The target is an NAD(P)-binding domain-containing protein from Thermus scotoductus.

Target sequence: MLGLIGLGRMGLSMAKRWRARSLPVVGYDPDLEAQARARKEGIRVASSLADLAGQLTSPKTFWLMVPAGAVDSVLEGLAPYLSPEDLVVDGGNSFYRESQRRGEALAQKGVGFVDVGVSGFPG

Starting nanobody, numbered sequentially like the target: QVQLVESGGGLVQPGRSLRLSCAASGYGGLIAWMAWYRQAPGKQRELVASIVGEEFIKYADSVKGRFTISRDNGKNTVYLQMNSLKPEDTAVYYCNVNMTKYWGQGTQVTVSS

All structures, and every gain, loss or lack of change described here, are computed rather than measured.

The first trial combines G29N, T100N and Y102G in the binder, and the modelled interface deteriorates sharply. Originally, G29 in CDR1 grazes target S58 and P59, T100 in CDR3 grazes target E85, and Y102 both rests against E85 and hydrogen-bonds to it. Glycine cannot supply that side chain's interactions, but the variant has no reliable docking geometry, so the cause remains open.

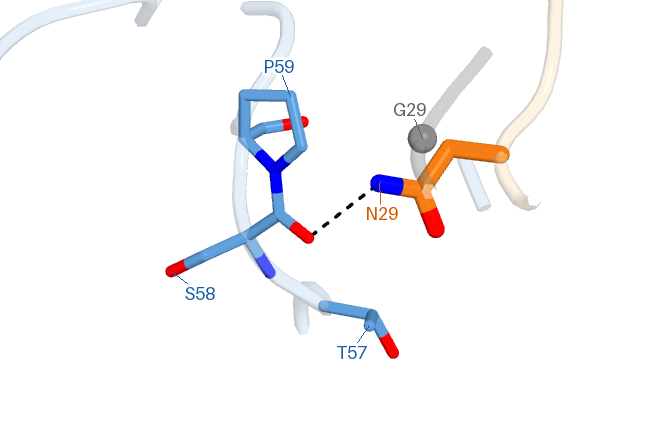
G29N near target T57, S58 and P59, with the old side chain gray, the new one orange and target residues blue. Each close-up shows one of several predicted models, with close polar atoms joined by dashes; the description keeps to bonds found in a majority of the models.

W33I with V52A is predicted to impair binding. In CDR1, I33 keeps the tryptophan's contact with target V114 and adds L87 and V89, while A52 in CDR2 still meets target W63 and V116. Elsewhere, binder Y27 loses its hydrogen bond to the target E85 backbone, and binder M99 leaves target G112 and F113. These losses may outweigh the added contacts.

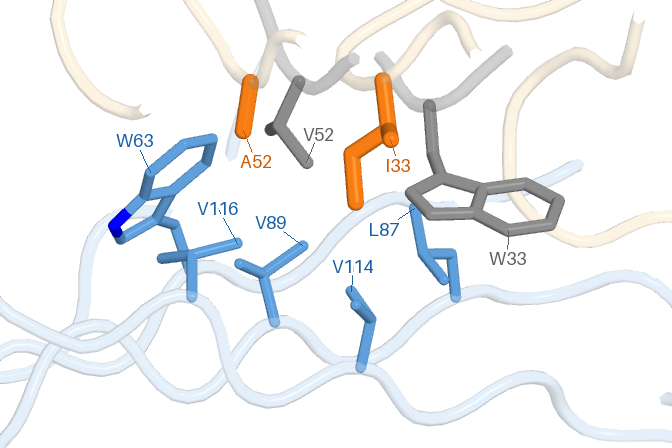
W33I and V52A with target W63, L87, V89, V114 and V116.

Y27L, M99A and T100H together cause a large deterioration in the modelled interface. They remove the CDR1 tyrosine that engages target P59 and E85, shorten the CDR3 methionine lying along target G112 to V114, and put a ring close to E85. Lost packing is a plausible explanation, though no dependable complex is obtained.

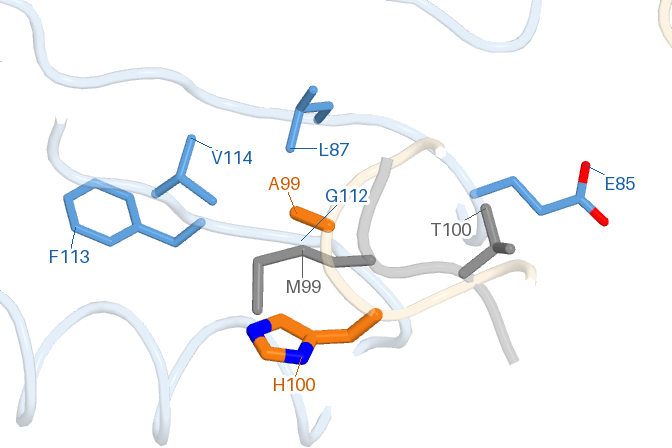
M99A and T100H with target E85, L87, G112, F113 and V114.

The combination G29F, V52E and E55M is predicted to impair binding severely. Again the binder cannot be placed with confidence. Position 52 now brings a charge to the hydrophobic target pair W63 and V116, position 55 can no longer form its salt bridge with target R17, and position 29 becomes bulky. Any of these could contribute.

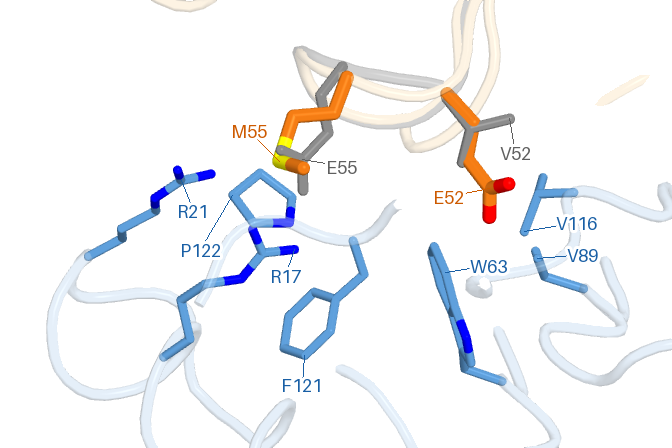
V52E and E55M laid onto the earlier pose, with target R17, R21, W63, V89, V116, F121 and P122.

With A32V alone, the modelled interface improves. The CDR1 alanine only brushes target T61 and L87, whereas valine sits against both and also reaches W63. Its extra methyl groups appear to fill spare room over these strands, outweighing the lost contact between binder L30 and target L2. This variant replaces the starting design as the running best.

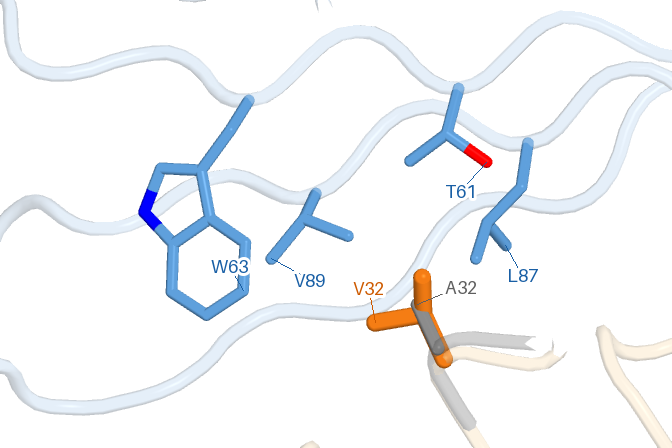
A32V with target T61, W63, L87 and V89.

G29R is predicted to impair binding greatly. The glycine lies just within reach of target P59, and with arginine there the model finds no convincing placement for the binder. This single mutation suggests that the site accommodates a long, charged side chain poorly.

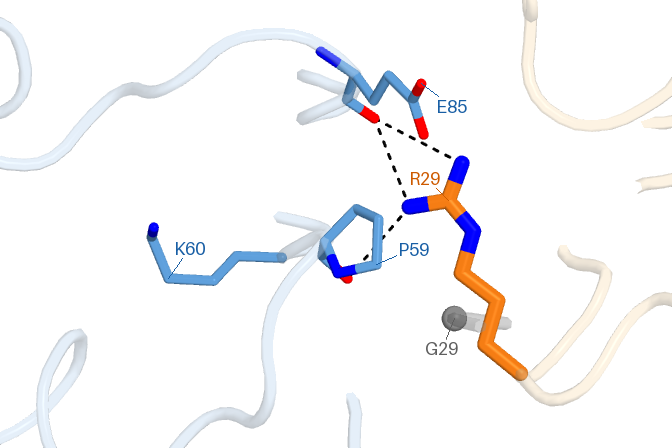
G29R near target P59, K60 and E85.

Under G29Q, the modelled interface deteriorates. Glutamine makes fuller contact than glycine with the target loop from T57 to P59. However, binder Y27 and Y102 lose their hydrogen bonds to target E85, and binder V32 parts from target L87. Fitting a long side chain here seems to disturb interactions nearby.

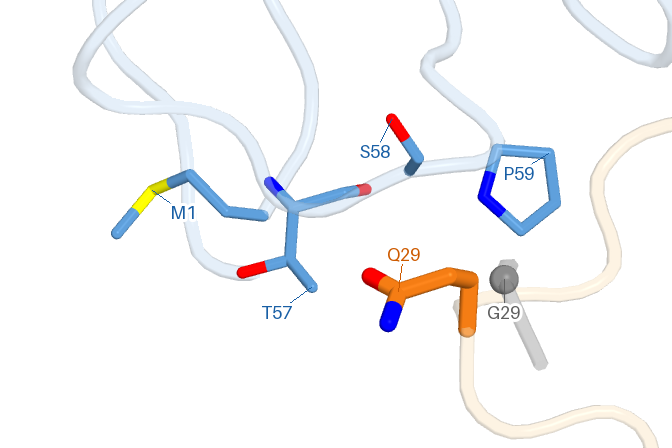
G29Q with target M1, T57, S58 and P59.

G28P with E54D leaves predicted binding essentially unchanged. Proline in CDR1 firms up a glancing contact with target P59, and aspartate in CDR2 forms a salt bridge with target R21 where glutamate had no stable partner. Binder Y27 loses its bond to the target E85 backbone, which may offset the gains. Neither mutation is kept.

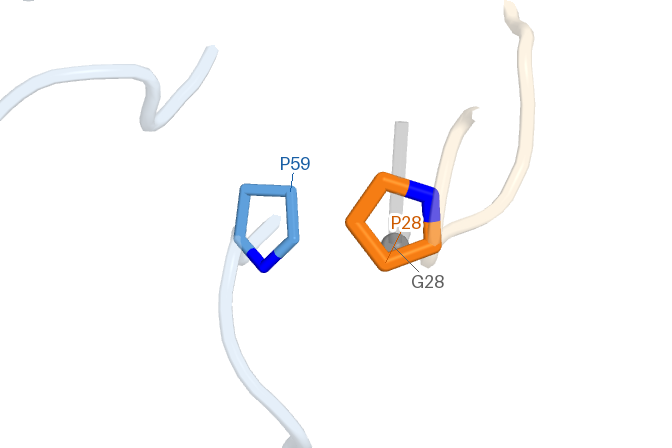
G28P beside target P59.

Y27W, W33Y and G53V are jointly predicted to improve binding. W27 gives up the tyrosine's hydrogen bond but lies against both target P59 and E85, and Y33 preserves the contact with target V114. In CDR2, V53 reaches target W63, which the glycine did not engage. Broader nonpolar coverage probably helps, although no mutation can be credited individually. All three enter the running best.

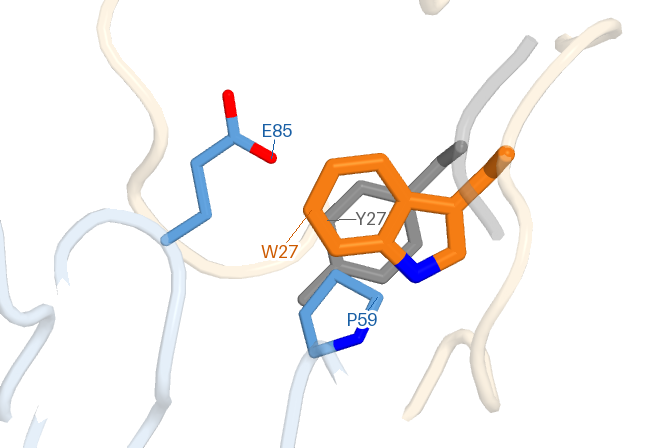
Y27W with target P59 and E85.

V52G with F56Y makes the modelled interface deteriorate markedly. Both CDR2 residues previously met target W63 and V116, with F56 also touching M14. Now G52 has no persistent contact and Y56 retains only V116. The binder shifts, and its E54 takes over the salt bridge to target R17 from E55. New polar contacts apparently cannot make up for the lost packing on W63.

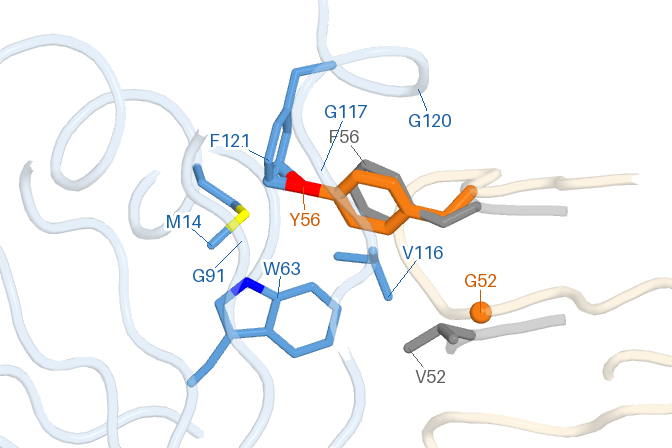
F56Y and V52G with target M14, W63, G91, V116, G117, G120 and F121.

The trial of G29A, F56V and N98P yields a variant predicted to impair binding. A29 reaches target T57, but V56 loses the phenylalanine's contacts with target M14, W63 and V116, and P98 in CDR3 loses the asparagine's contact with target L87. The binder moves, breaking the hydrogen bond from its K58 to the target D115 backbone. Valine is probably too short to replace the ring.

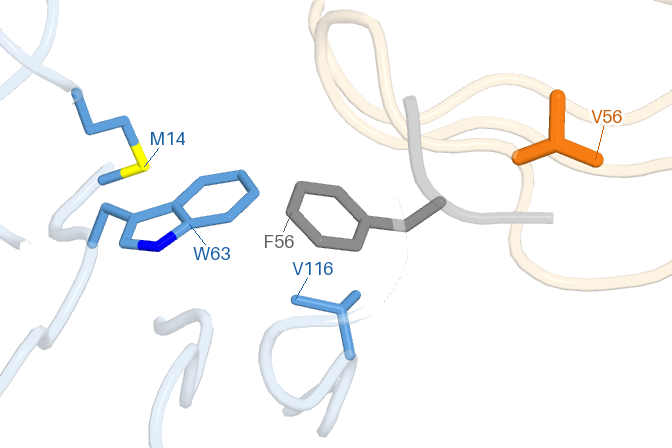
F56V with target M14, W63 and V116.

When G29S is paired with N98Q, the modelled interface improves. Where glycine only skimmed target P59, serine contacts T57 and P59 and hydrogen-bonds to the P59 backbone. Q98 exchanges contact with target L87 for a hydrogen bond to T61, and binder F56 gains target V118. Serine seems small enough to fit while offering a polar group, but its share of the gain is unresolved. Both mutations are carried into the running best.

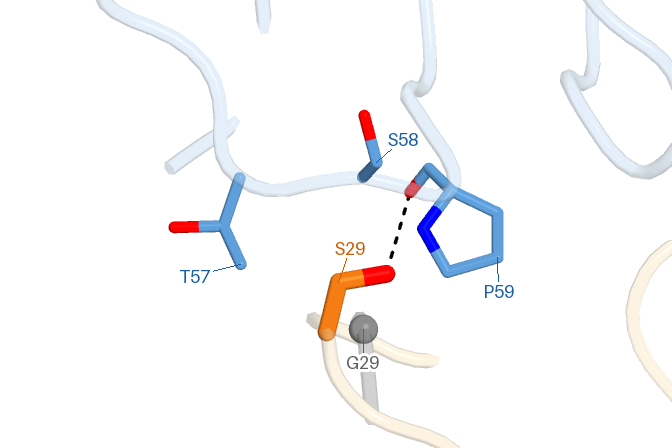
G29S with target T57, S58 and P59.

W27K with K58W is predicted to impair binding. Neither new residue holds a lasting contact, so the tryptophan's packing against target P59 and E85 disappears, as does the CDR2 lysine's bond to the target D115 backbone. Binder S29 also detaches from target T57 and P59, suggesting that the ring at 27 helps seat CDR1.

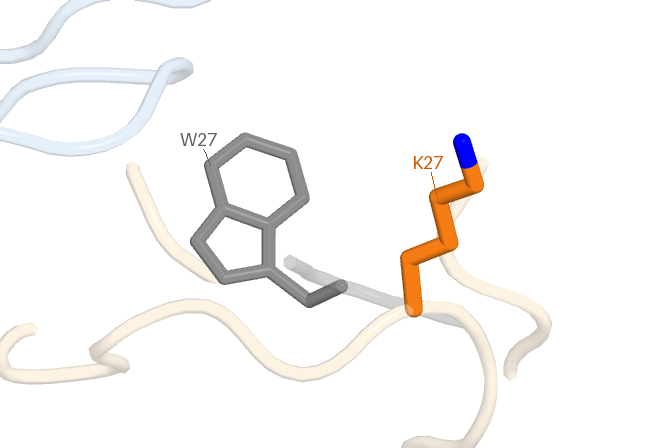
W27K, with the old binder laid onto the new pose and no target residue close enough to be drawn.

After G28A and F56W, the modelled interface is about as good as before. A28, like glycine, stays at the margin of target T57 and S58. W56 keeps the phenylalanine's contacts with target W63, V116 and V118 and extends to M14 and W18. A larger ring appears to fit, but the pair brings no net benefit and is not adopted.

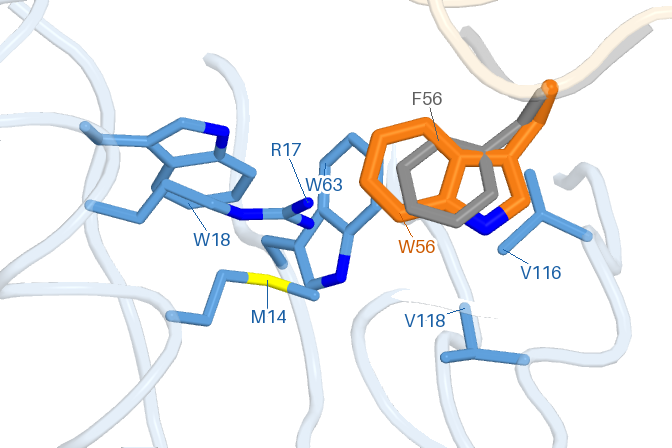
F56W with target M14, R17, W18, W63, V116 and V118.

With G28N, Y33I and V53S, the modelled interface deteriorates. N28 remains peripheral and I33 still meets target V114, but S53 gives up valine's contact with target W63 and merely brushes W18. Binder K58 and M99 also lose target D115 and V114, respectively. Reduced hydrophobic cover of these strands may account for the decline.

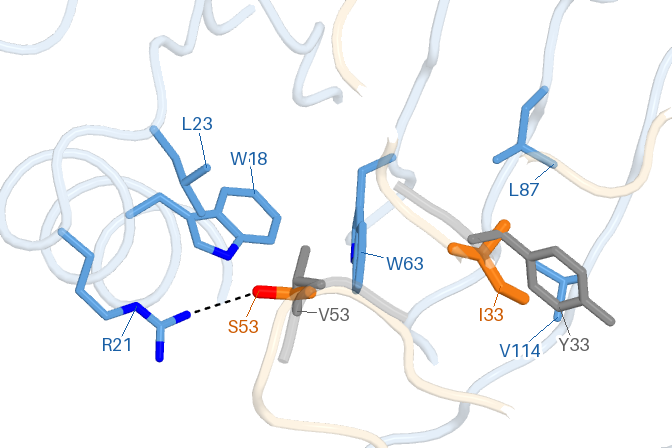
V53S and Y33I with target W18, R21, L23, W63, L87 and V114.

Changing CDR2 through V52S, V53T and E55I is predicted to impair binding. S52 keeps target W63 but loses V116, while T53 keeps W63, adds L23 and hydrogen-bonds to W18. I55 lies against target R17 and R21, where glutamate formed salt bridges with both. The lost charge pairing and a more polar position 52 are likely liabilities.

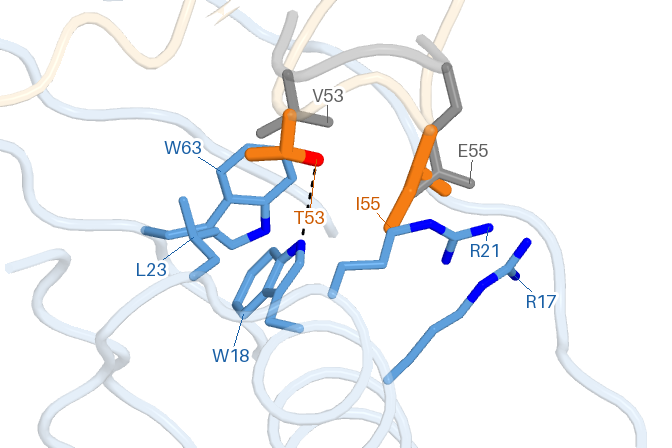
E55I and V53T with target R17, W18, R21, L23 and W63.

G28H with M99P brings a steep deterioration of the modelled interface. H28 hardly engages the target, and P99 contacts target P59 and L87 in place of the methionine's L87 and V114. In CDR1, W27 and S29 both lose their packing against target P59. Proline lacks methionine's reach and may reshape CDR3, though the histidine could also unsettle CDR1.

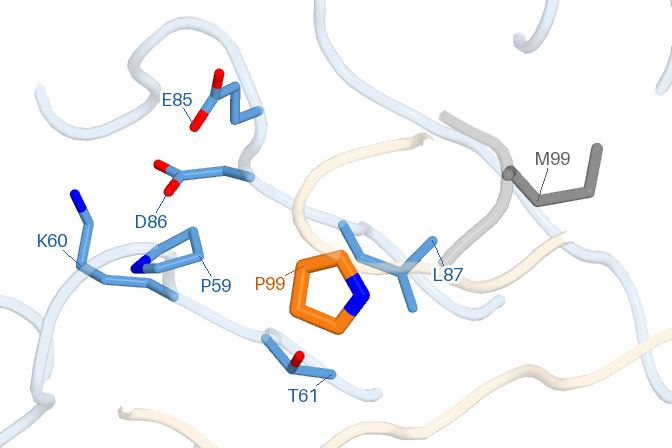
M99P, with the old binder laid onto the new pose, near target P59, K60, T61, E85, D86 and L87.

Y33R, Q98L and Y102I are predicted to impair binding substantially. R33 abandons target V114 and hydrogen-bonds to T61 and the backbones of K60 and E85. L98 cannot make glutamine's bond to target T61, and I102 trades target E85 for P59. The binder shifts, separating its V32 from target W63 and its S29 from P59. The arginine's new bonds seem to come at the cost of the established fit.

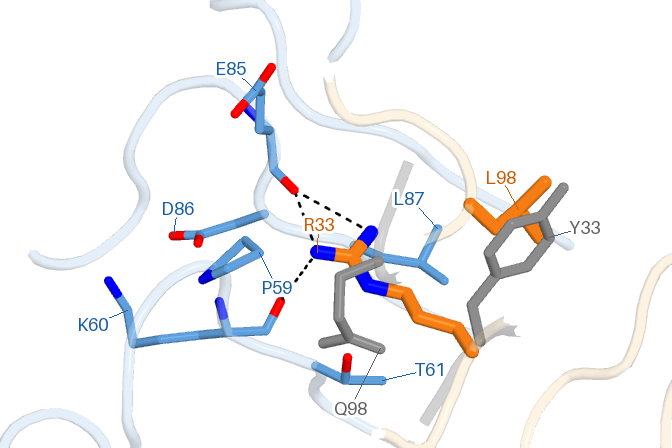
Y33R and Q98L, with the old binder laid onto the new pose, near target P59, K60, T61, E85, D86 and L87.

Y102F has no appreciable effect on predicted binding. Phenylalanine still rests against target E85 but lacks the hydroxyl that bonded to it, so that hydrogen bond appears dispensable while the ring remains. The running best retains tyrosine.

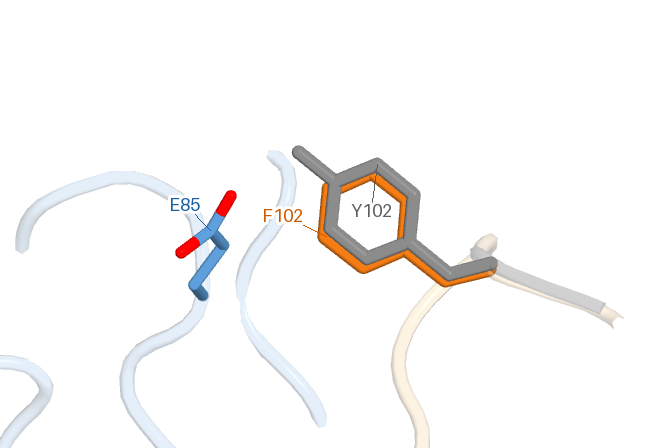
Y102F beside target E85.

The best design overall carries Y27W, G29S, A32V, W33Y, G53V and N98Q. Its interface is modelled with confidence, and it is predicted to bind far better than the starting nanobody.

Final sequence: QVQLVESGGGLVQPGRSLRLSCAASGWGSLIVYMAWYRQAPGKQRELVASIVVEEFIKYADSVKGRFTISRDNGKNTVYLQMNSLKPEDTAVYYCNVQMTKYWGQGTQVTVSS

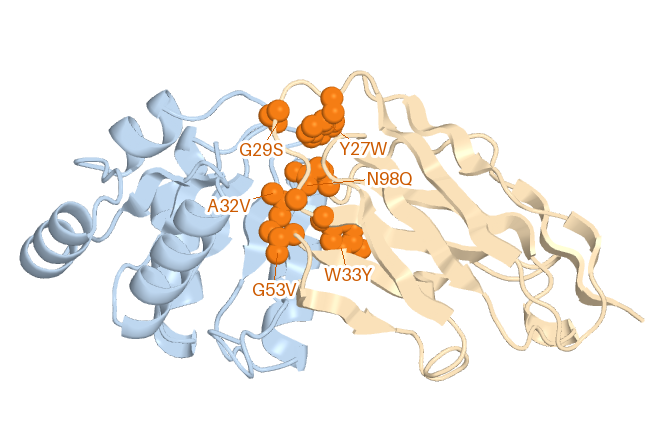
The whole final complex, with the target pale blue, the binder pale orange and side chains that differ from the start as orange spheres.

The predictions favor a binder that covers the largely hydrophobic target surface formed by W63, L87, V114, V116 and V118. Valine at binder position 32 has the clearest support, since it helps on its own. Valines at 52 and 53 and a phenylalanine or tryptophan at 56 complete the packing around target W63, while an aromatic residue at 33 and methionine at 99 cover target V114.

Around this core, the models favor tryptophan at binder position 27 against target P59 and E85, a small hydrogen-bonding serine at 29, and an aromatic ring at 102, with or without a hydroxyl. The favored designs also pair binder E55 with target R17 and R21, K58 with the target D115 backbone, and Q98 with target T61. Most of these preferences rest on combined mutations and are correspondingly less certain.

The predictions argue against long side chains at binder position 29, and more tentatively against shrinking the hydrophobic residues at 52, 56 and 99 or placing charges at 27, 33 and 52. Added contacts and salt bridges do not reliably help, especially when the binder moves off the hydrophobic core or pulls CDR1 away from target P59.